Biochemist: The target is a bacterial DUF4258 domain-containing protein: MKVILRPHLKIRLKERKIPQKYPEIIVISPENKYLDTETNHQIVVKKLVYNEKLRPMVVSYDIIDSTIQIITIHPISEQEIQNKLNRKRWIKNEEN

The starting binder is this nanobody: QVQLQESGGGLVQAGGSLRLSCTTSGRTFSTISLSWFRQAPGEEREFVGAIRRSGGLTYYADSVKGRFTISRDNAKNTFYLQMNSLKTEDTAVYYCAAIVHGIYSDEYRRQKYWGQGTQVTVSS

Predicted starting complex, target first:
Amino acid sequence: MKVILRPHLKIRLKERKIPQKYPEIIVISPENKYLDTETNHQIVVKKLVYNEKLRPMVVSYDIIDSTIQIITIHPISEQEIQNKLNRKRWIKNEEN
Amino acid sequence: QVQLQESGGGLVQAGGSLRLSCTTSGRTFSTISLSWFRQAPGEEREFVGAIRRSGGLTYYADSVKGRFTISRDNAKNTFYLQMNSLKTEDTAVYYCAAIVHGIYSDEYRRQKYWGQGTQVTVSS
């Protein structure tokens, strides 16, 4: 399945000094997967080095015509992850 | 603009089955992802499940996993919620909600559209 970075995202990665390879790395080998119940986007999380510190990085994406469309990537705190789960904004993807 | 029409609700005994339909119009069907929500009297609206606009991947709330199945028929512009092994706690008004996804970086500007709802009542 092909991963696509939209032009606006490539600019954002450069501006925020997020490695250009991170979106694909996170999508291909996530540590956690969720659904965002408000957007129906796939949510994937993986701890990666960002600003010299290991921290959760989250990618949201959609699948269009068998391609993965990366929508956002940013660092996220463990507390924010837990808040989204407690609110049931994110639900676990259990259909492996 | 997307228009949604639910149908197929009704009264059923516990352990029984119902199939809800959500017919869509107004936008290209392939650009829509669809969710089912439900709301029981006096409660907040609750996520039931979703189907992605492509690939057919489905997602379910824990309370309905294994009992409910979402599917789509692209030729009829229709989404389905097959509800099996129904319980009295499944009694609610069921809504379909369509999400039309933008291709811009501002993903929070997407439009969500709701149907009128269809009543499902599960009796013991």

Where do they meet?

Structural biologist: With each chain numbered sequentially, the site spans target strands carrying Leu35, Asn40, Gln42, Asp62, Ile64 and Ile91, plus nearby loops. All three binder CDRs and framework Phe47 take part. Every structure and binding verdict here comes from computation, not experiment.

Biochemist: Call the best design so far the parent. Binder Arg53 forms a salt bridge with target Asp62 and rests against Ile64, while binder Glu107 has no steady partner. Would R53Q with E107K bind better or worse?

Structural biologist: Far worse, by prediction, and the variant cannot be placed reliably. Losing the charge pair is a plausible cause, though E107K may contribute.

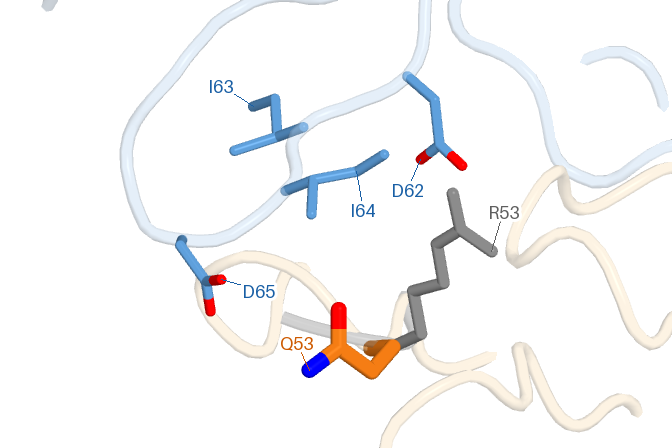
R53Q, overlaid on the parent's pose near target Asp62 and Ile64, with the old side chain gray, the new orange and target residues blue. These views use one predicted model apiece and draw its polar contacts as dashes; only those that persist from model to model count as bonds in the text.

Biochemist: Binder Leu34 grazes target Asn40, Ser35 hydrogen-bonds to it, and Ile99 lies against target Thr39 and Asn40. Suppose L34I, S35R and I99Y are introduced. What happens?

Structural biologist: Predicted binding weakens sharply, with no dependable pose. Arginine and tyrosine may crowd the fit around target Asn40, but their effects aren't separated.

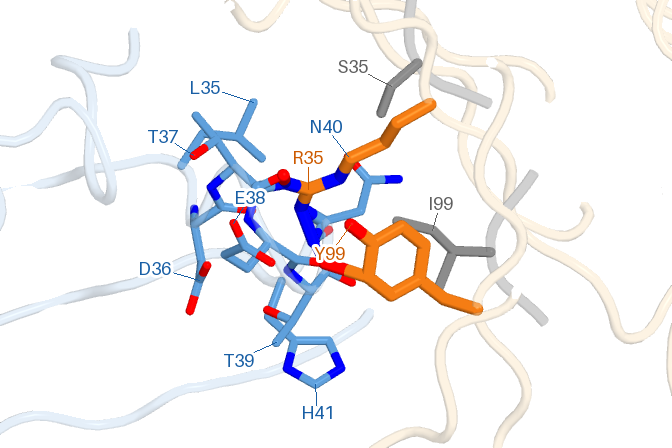
S35R and I99Y near target Thr39 and Asn40.

Biochemist: Binder Tyr59 touches target Leu35 and Asn93 and hydrogen-bonds to Gln42. Is Y59R favourable alongside I99M, which alters the contact with target Thr39 and Asn40?

Structural biologist: Strongly unfavourable in the model, and the binding geometry is uncertain. A charge may suit target Leu35 poorly, and flexible methionine may fit less snugly than isoleucine.

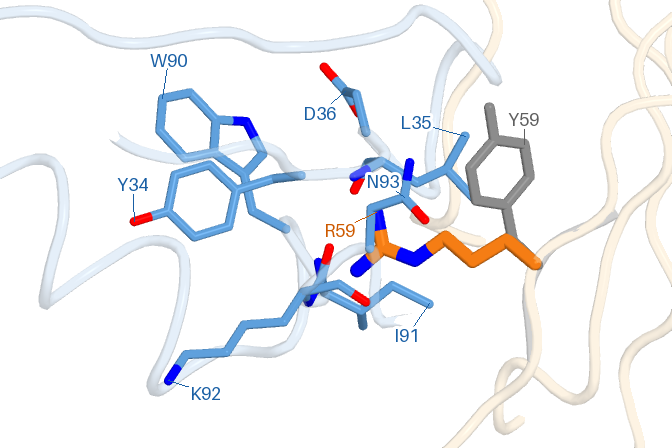
Y59R, overlaid on the parent's pose near target Leu35, Ile91 and Asn93.

Biochemist: Now Y59R comes with S105V and E107Y. Binder Ser105 just brushes target Arg6, and Glu107 is unpaired. Better or worse than the parent?

Structural biologist: Worse is the prediction, again without a trustworthy pose. Two losses sharing Y59R cast suspicion on it, although neither trial isolates it.

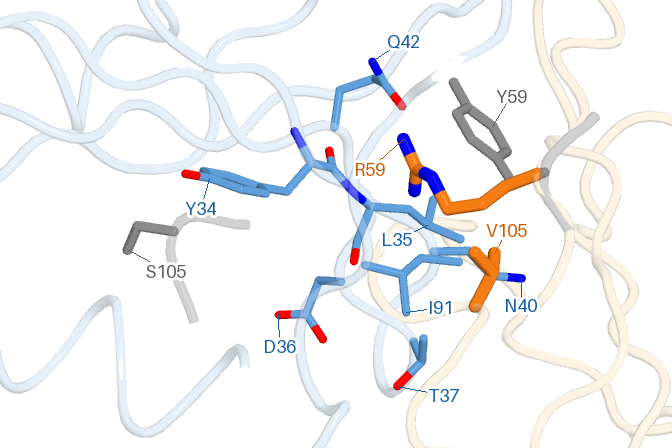
Y59R and S105V, overlaid on the parent's pose, with target Leu35, Gln42 and Ile91.

Biochemist: Suppose E107Y, at that unpaired position, accompanies A50V instead. Binder Ala50 lightly contacts target Leu35 and Asn40.

Structural biologist: Little change is expected. Binder Val50 settles against target Asn40, and Tyr107 only skims target His8. Apparently there is room for modest extra bulk at position 50, but little reward.

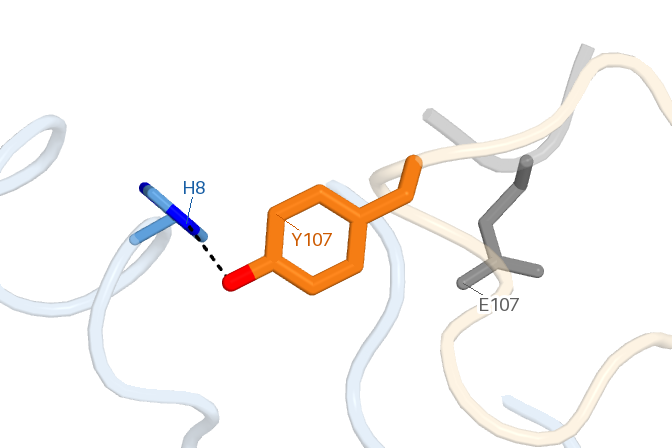
E107Y near target His8, with the parent overlaid on the new pose.

Biochemist: Binder Ser54 hydrogen-bonds to the backbone of target Ile63, Thr58 has no stable contact, and Tyr59 meets target Leu35, Gln42 and Asn93. Are S54M, T58V and Y59V favourable together?

Structural biologist: They look neutral in the model. Binder Met54 and Val58 find no steady partners, Val59 sits against target Leu35 and Ile91, and binder Lys65 gains a salt bridge to target Glu94. These contacts may offset the lost hydrogen bonds.

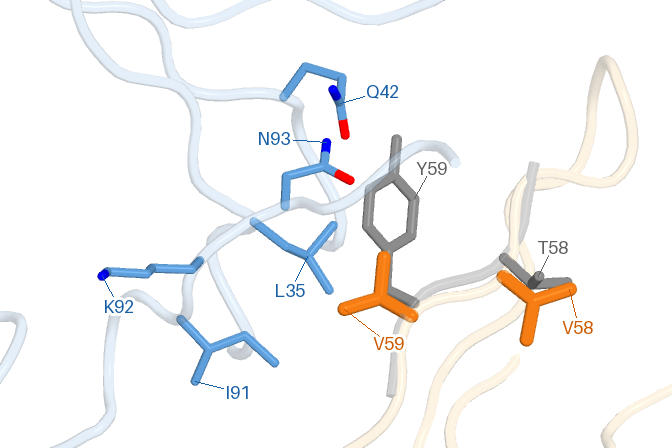
Y59V and T58V near target Leu35, Gln42 and Ile91.

Biochemist: Binder Leu34 and Ser105 graze target Asn40 and Arg6 respectively, while binder Leu57 holds nothing steadily. Would a variant with L34N, L57P and S105D bind the target better or worse than the parent?

Structural biologist: Neither; binding is predicted to stay about the same. Binder Asn34 and Asp105 make only glancing contacts, and Pro57 meets target Glu95. Target Glu94 pairs with binder Lys65 but also lies near the binder's own Asp62, so attraction and repulsion may cancel.

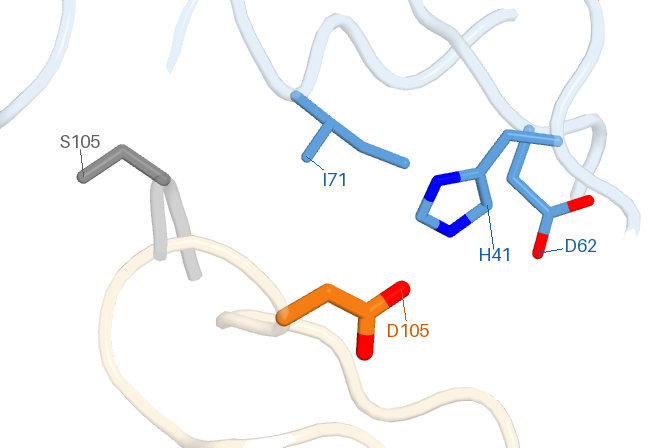
S105D with target His41, Asp62 and Ile71, the parent overlaid on the new pose.

Biochemist: Suppose S35R replaces the serine bonded to target Asn40, and L57D changes the unengaged leucine. What then?

Structural biologist: Binding is expected to weaken, and no reliable pose emerges. Both variants carrying S35R lose ground, suggesting that this position needs a small side chain, though the new aspartate could also hurt.

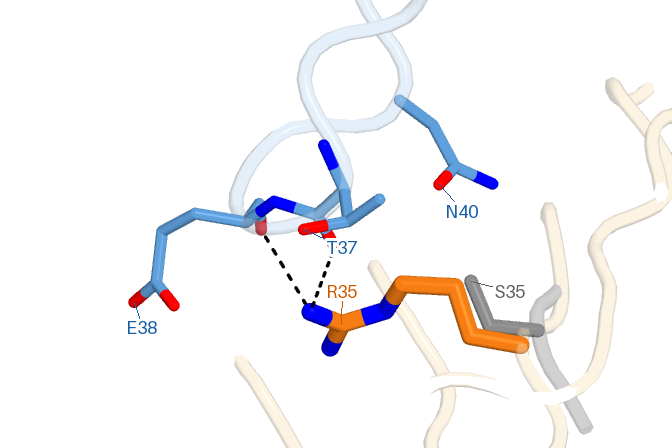
S35R near target Thr37, Glu38 and Asn40.

Biochemist: Binder Lys112 forms a salt bridge with target Glu38, and Tyr59 still meets target Leu35, Gln42 and Asn93. Is Y59W with K112D favourable or unfavourable?

Structural biologist: Neither, as modelled. Binder Trp59 covers those three residues and target Ile91, while Asp112 has no steady partner. The pose shifts, and binder Arg52 loses its salt bridge to target Asp62. The broader ring may compensate for the missing charge pairs.

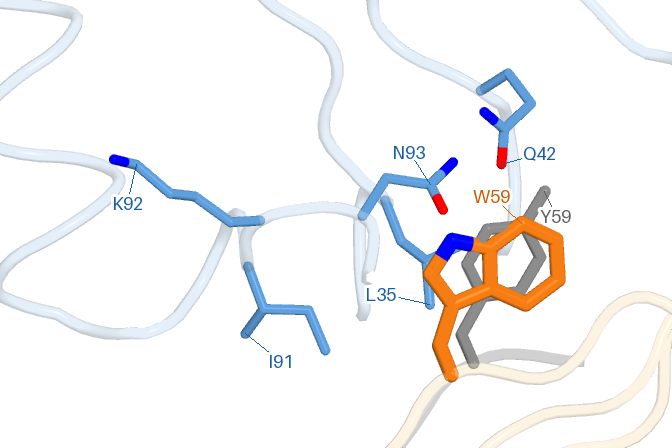
Y59W near target Leu35, Gln42, Ile91 and Asn93.

Biochemist: Neither Leu57 nor Tyr108 of the binder contacts the target steadily. Would L57R with Y108V bind better or worse than the parent?

Structural biologist: Far better, by prediction, so it replaces the starting design as parent. Binder Val108 rests on target Ile71. Binder Arg57 forms a salt bridge with target Glu95, despite the target's positive Lys33 nearby, and binder Lys65 pairs with target Glu94. A positive charge facing this acidic loop plausibly helps, as may the nonpolar contact, but neither mutation can claim sole credit.

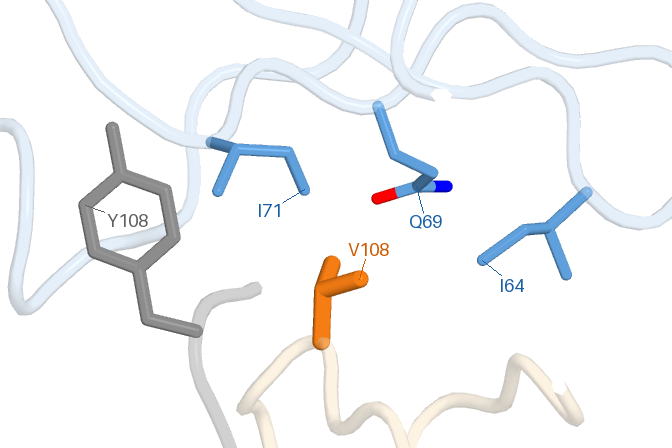
Y108V near target Ile64, Gln69 and Ile71, with the earlier binder overlaid on the new pose.

Biochemist: In this parent, binder His101 hydrogen-bonds to target Asp62 and the Thr39 backbone, and lies against His41 and Asp62. Binder Gln111 has no stable contact. Suppose H101S and Q111L are introduced.

Structural biologist: Predicted binding improves, and both are carried forward. Binder Ser101 keeps the bond to target Asp62 and touches Ile64, while Leu111 stays unengaged. Binder Glu107 now meets target His8, although Arg57 loses its bridge to target Glu95. Serine may supply the useful hydrogen bond with less crowding, but an indirect effect of Q111L remains possible.

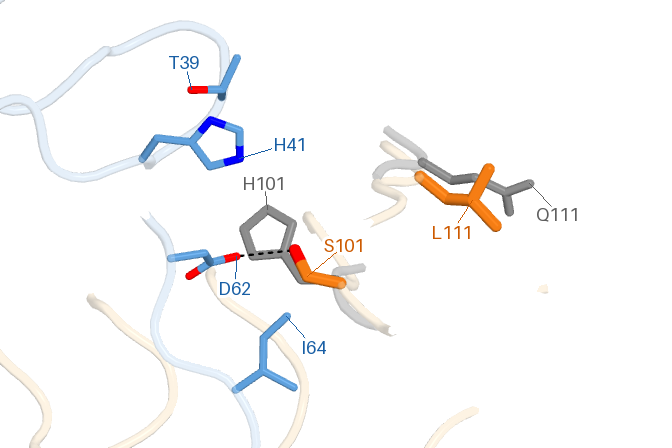
H101S and Q111L with target Thr39, His41, Asp62 and Ile64.

Biochemist: Binder Arg52 now bonds to the backbone of target Asn40 and pairs with Asp62. Binder Ser105 is unengaged, and Val108 touches target Ile64, Gln69 and Ile71. Are R52K, S105N and V108Y favourable?

Structural biologist: Favourable, the model says, and this becomes the parent. The restored binder Tyr108 hydrogen-bonds to target His41 and Asp62, nestling against both and against Ile64 and Ile71. Binder Lys52 keeps only the backbone bond, and Asn105 has no steady partner. Binder Asp106 lets go of target Arg6 and Pro7, as does Glu107 of target His8.

Tyrosine makes none of these contacts steadily in the starting design. Perhaps the smaller binder Ser101 leaves it room, though the trial doesn't isolate that.

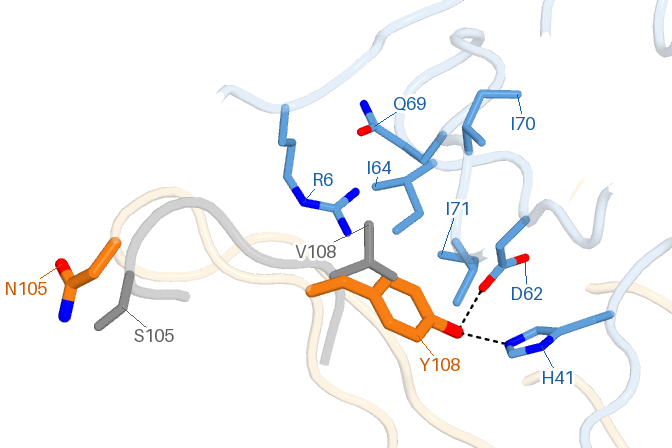
V108Y and S105N with target His41, Asp62, Ile64 and Ile71.

Biochemist: Binder Ser33 hydrogen-bonds to target Asn40, Arg53 holds target Asp62 and the Ile63 backbone, and Ile99 covers target Thr39 and Asn40. Would a variant with S33I, R53S and I99T bind better or worse?

Structural biologist: Worse, as computed. Binder Ile33 touches target Asn40 without the hydrogen bond, and Ser53 has no lasting contact. Binder Thr99 gains a bond to Asn40, and Arg110 reaches target His41, apparently too little compensation. Both trials removing Arg53 fare badly, hinting that its salt bridge matters.

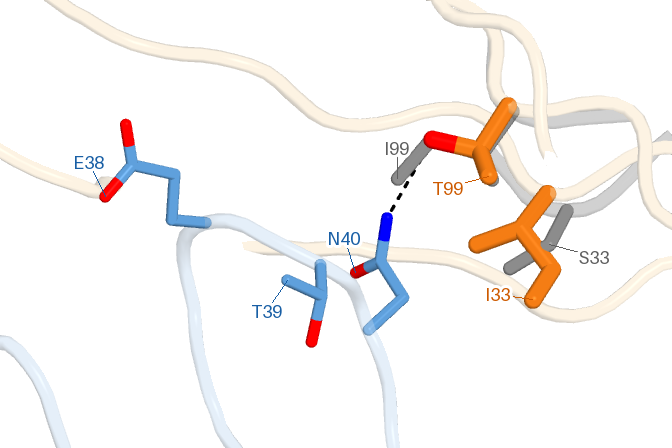
I99T and S33I near target Glu38, Thr39 and Asn40.

Biochemist: Binder Lys52 bonds to the backbone of target Asn40, and Gly102 skims target Ile64. Suppose K52T and G102W go in.

Structural biologist: The prediction is little change. Binder Thr52 and Trp102 merely brush target Gln42 and Ile64 respectively, so the large ring seems to add little. New contacts from binder Ser54 to target Ile63 and binder Asp106 to target Pro7 may balance the lost bond.

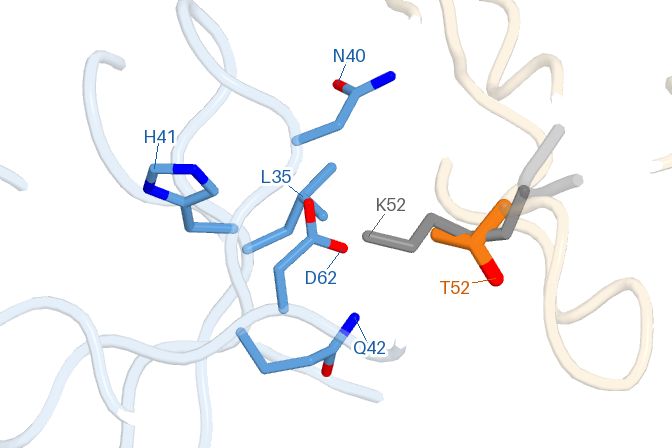
K52T near target Asn40, Gln42 and Asp62.

Biochemist: Binder Tyr108 spans target His41, Asp62, Ile64 and Ile71, and Arg110 leans on target Thr39. Is Y108L with R110T favourable or unfavourable?

Structural biologist: Computationally, it looks neutral. Binder Leu108 lies against target Ile64, Gln69 and Ile71. Binder Thr110 hydrogen-bonds to target His41, and salt bridges join binder Lys52 to target Asp62 and binder Asp106 to target Arg6. Other side chains seem to take over tyrosine's polar work.

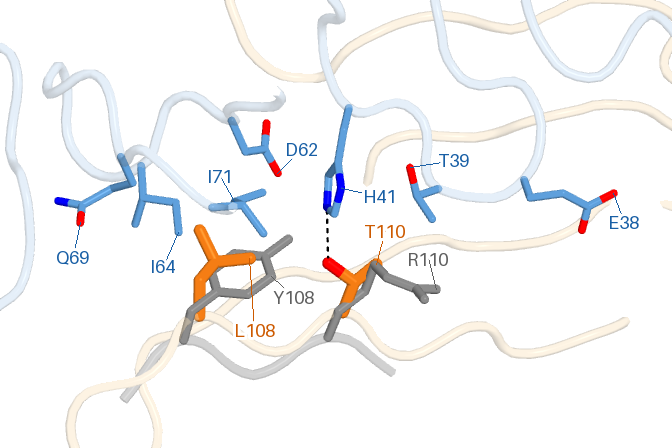
Y108L and R110T with target Thr39, His41, Asp62 and Ile71.

Biochemist: Binder Ile103 contacts target Arg6, Ile64 and Gln69, binder Glu107 grazes that arginine, and Lys52 has its bond to target Asn40. Would a variant with K52L, I103Y and E107G bind better or worse?

Structural biologist: About the same, by prediction. Binder Tyr103 keeps the same partners, Gly107 has none, and Leu52 rests against target Leu35 and Asn40. That packing may substitute for the hydrogen bond.

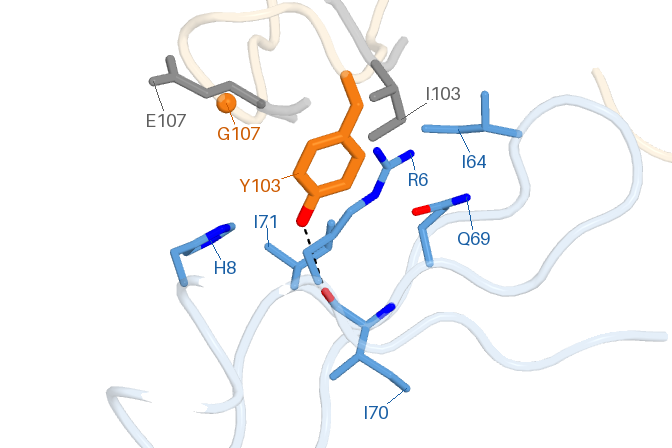
I103Y and E107G with target Arg6, His8, Ile64 and Gln69.

Biochemist: Binder Tyr59 meets target Leu35, Gln42 and Asn93, and Ser101 hydrogen-bonds to target Asp62. Suppose Y59L and S101F are introduced.

Structural biologist: Modelled binding weakens greatly. Binder Leu59 touches target Leu35, Ile91 and Asn93 but lacks the bond to Gln42. Binder Phe101 meets target Ile64 without bonding to Asp62, and Ile103 loses target Gln69. Since valine is tolerated at position 59 in an earlier parent, S101F is the likelier culprit: serine and histidine can both donate a hydrogen bond to aspartate, whereas phenylalanine's side chain cannot.

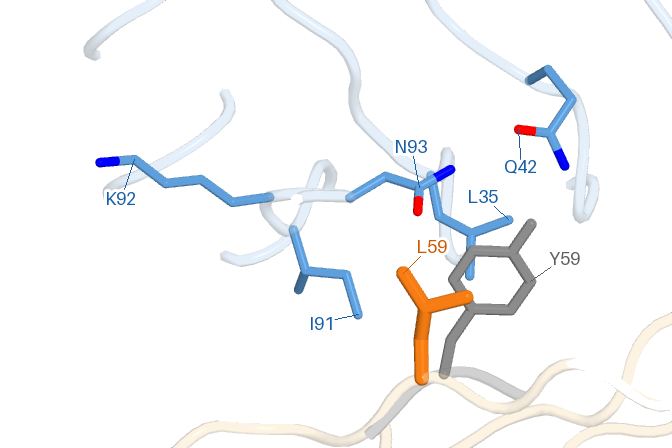
Y59L near target Leu35, Gln42, Ile91 and Asn93.

Biochemist: Which variant ranks highest overall?

Structural biologist: The one carrying R52K, L57R, H101S, S105N and Q111L, with tyrosine back at 108. Its interface is confidently modelled, and its predicted binding is far better than the starting design's. Its sequence is: QVQLQESGGGLVQAGGSLRLSCTTSGRTFSTISLSWFRQAPGEEREFVGAIKRSGGRTYYADSVKGRFTISRDNAKNTFYLQMNSLKTEDTAVYYCAAIVSGIYNDEYRRLKYWGQGTQVTVSS

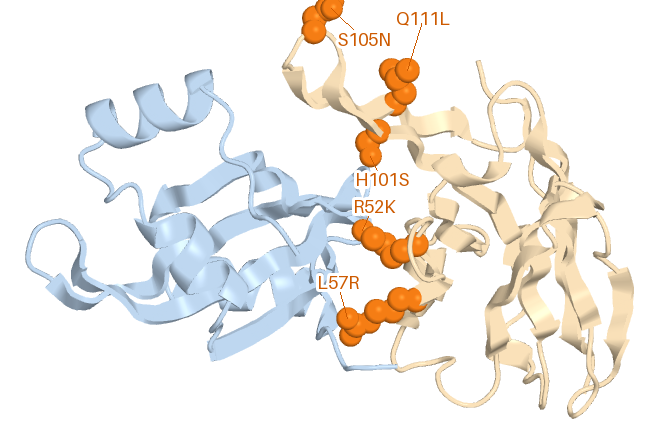
The whole final complex, with the target pale blue, the binder pale orange and side chains that differ from the start as orange spheres.

Biochemist: So what does this target want from a binder?

Structural biologist: The mutations come in groups, so single-position preferences are inferences. Around target Asn40, the predictions favour small hydrogen-bonding side chains, binder Ser33 and Ser35, with Ile99 alongside. At target Asp62, they favour positive binder Arg53 and a compact donor, Ser101. Binder positions 103 and 108 cover the patch around target Ile64 and Ile71, where aliphatic side chains or tyrosine serve.

Binder position 59 suits an aromatic or nonpolar residue against target Leu35. Positive side chains suit the target's acidic terminal loop: in the final model, binder Arg57 hydrogen-bonds to target Asn93 and the Glu94 backbone, and Lys65 pairs with that glutamate. Binder positions 52 and 105 look permissive.

The predictions argue against arginine at binder positions 35 or 59, phenylalanine at 101, and giving up the charge at 53.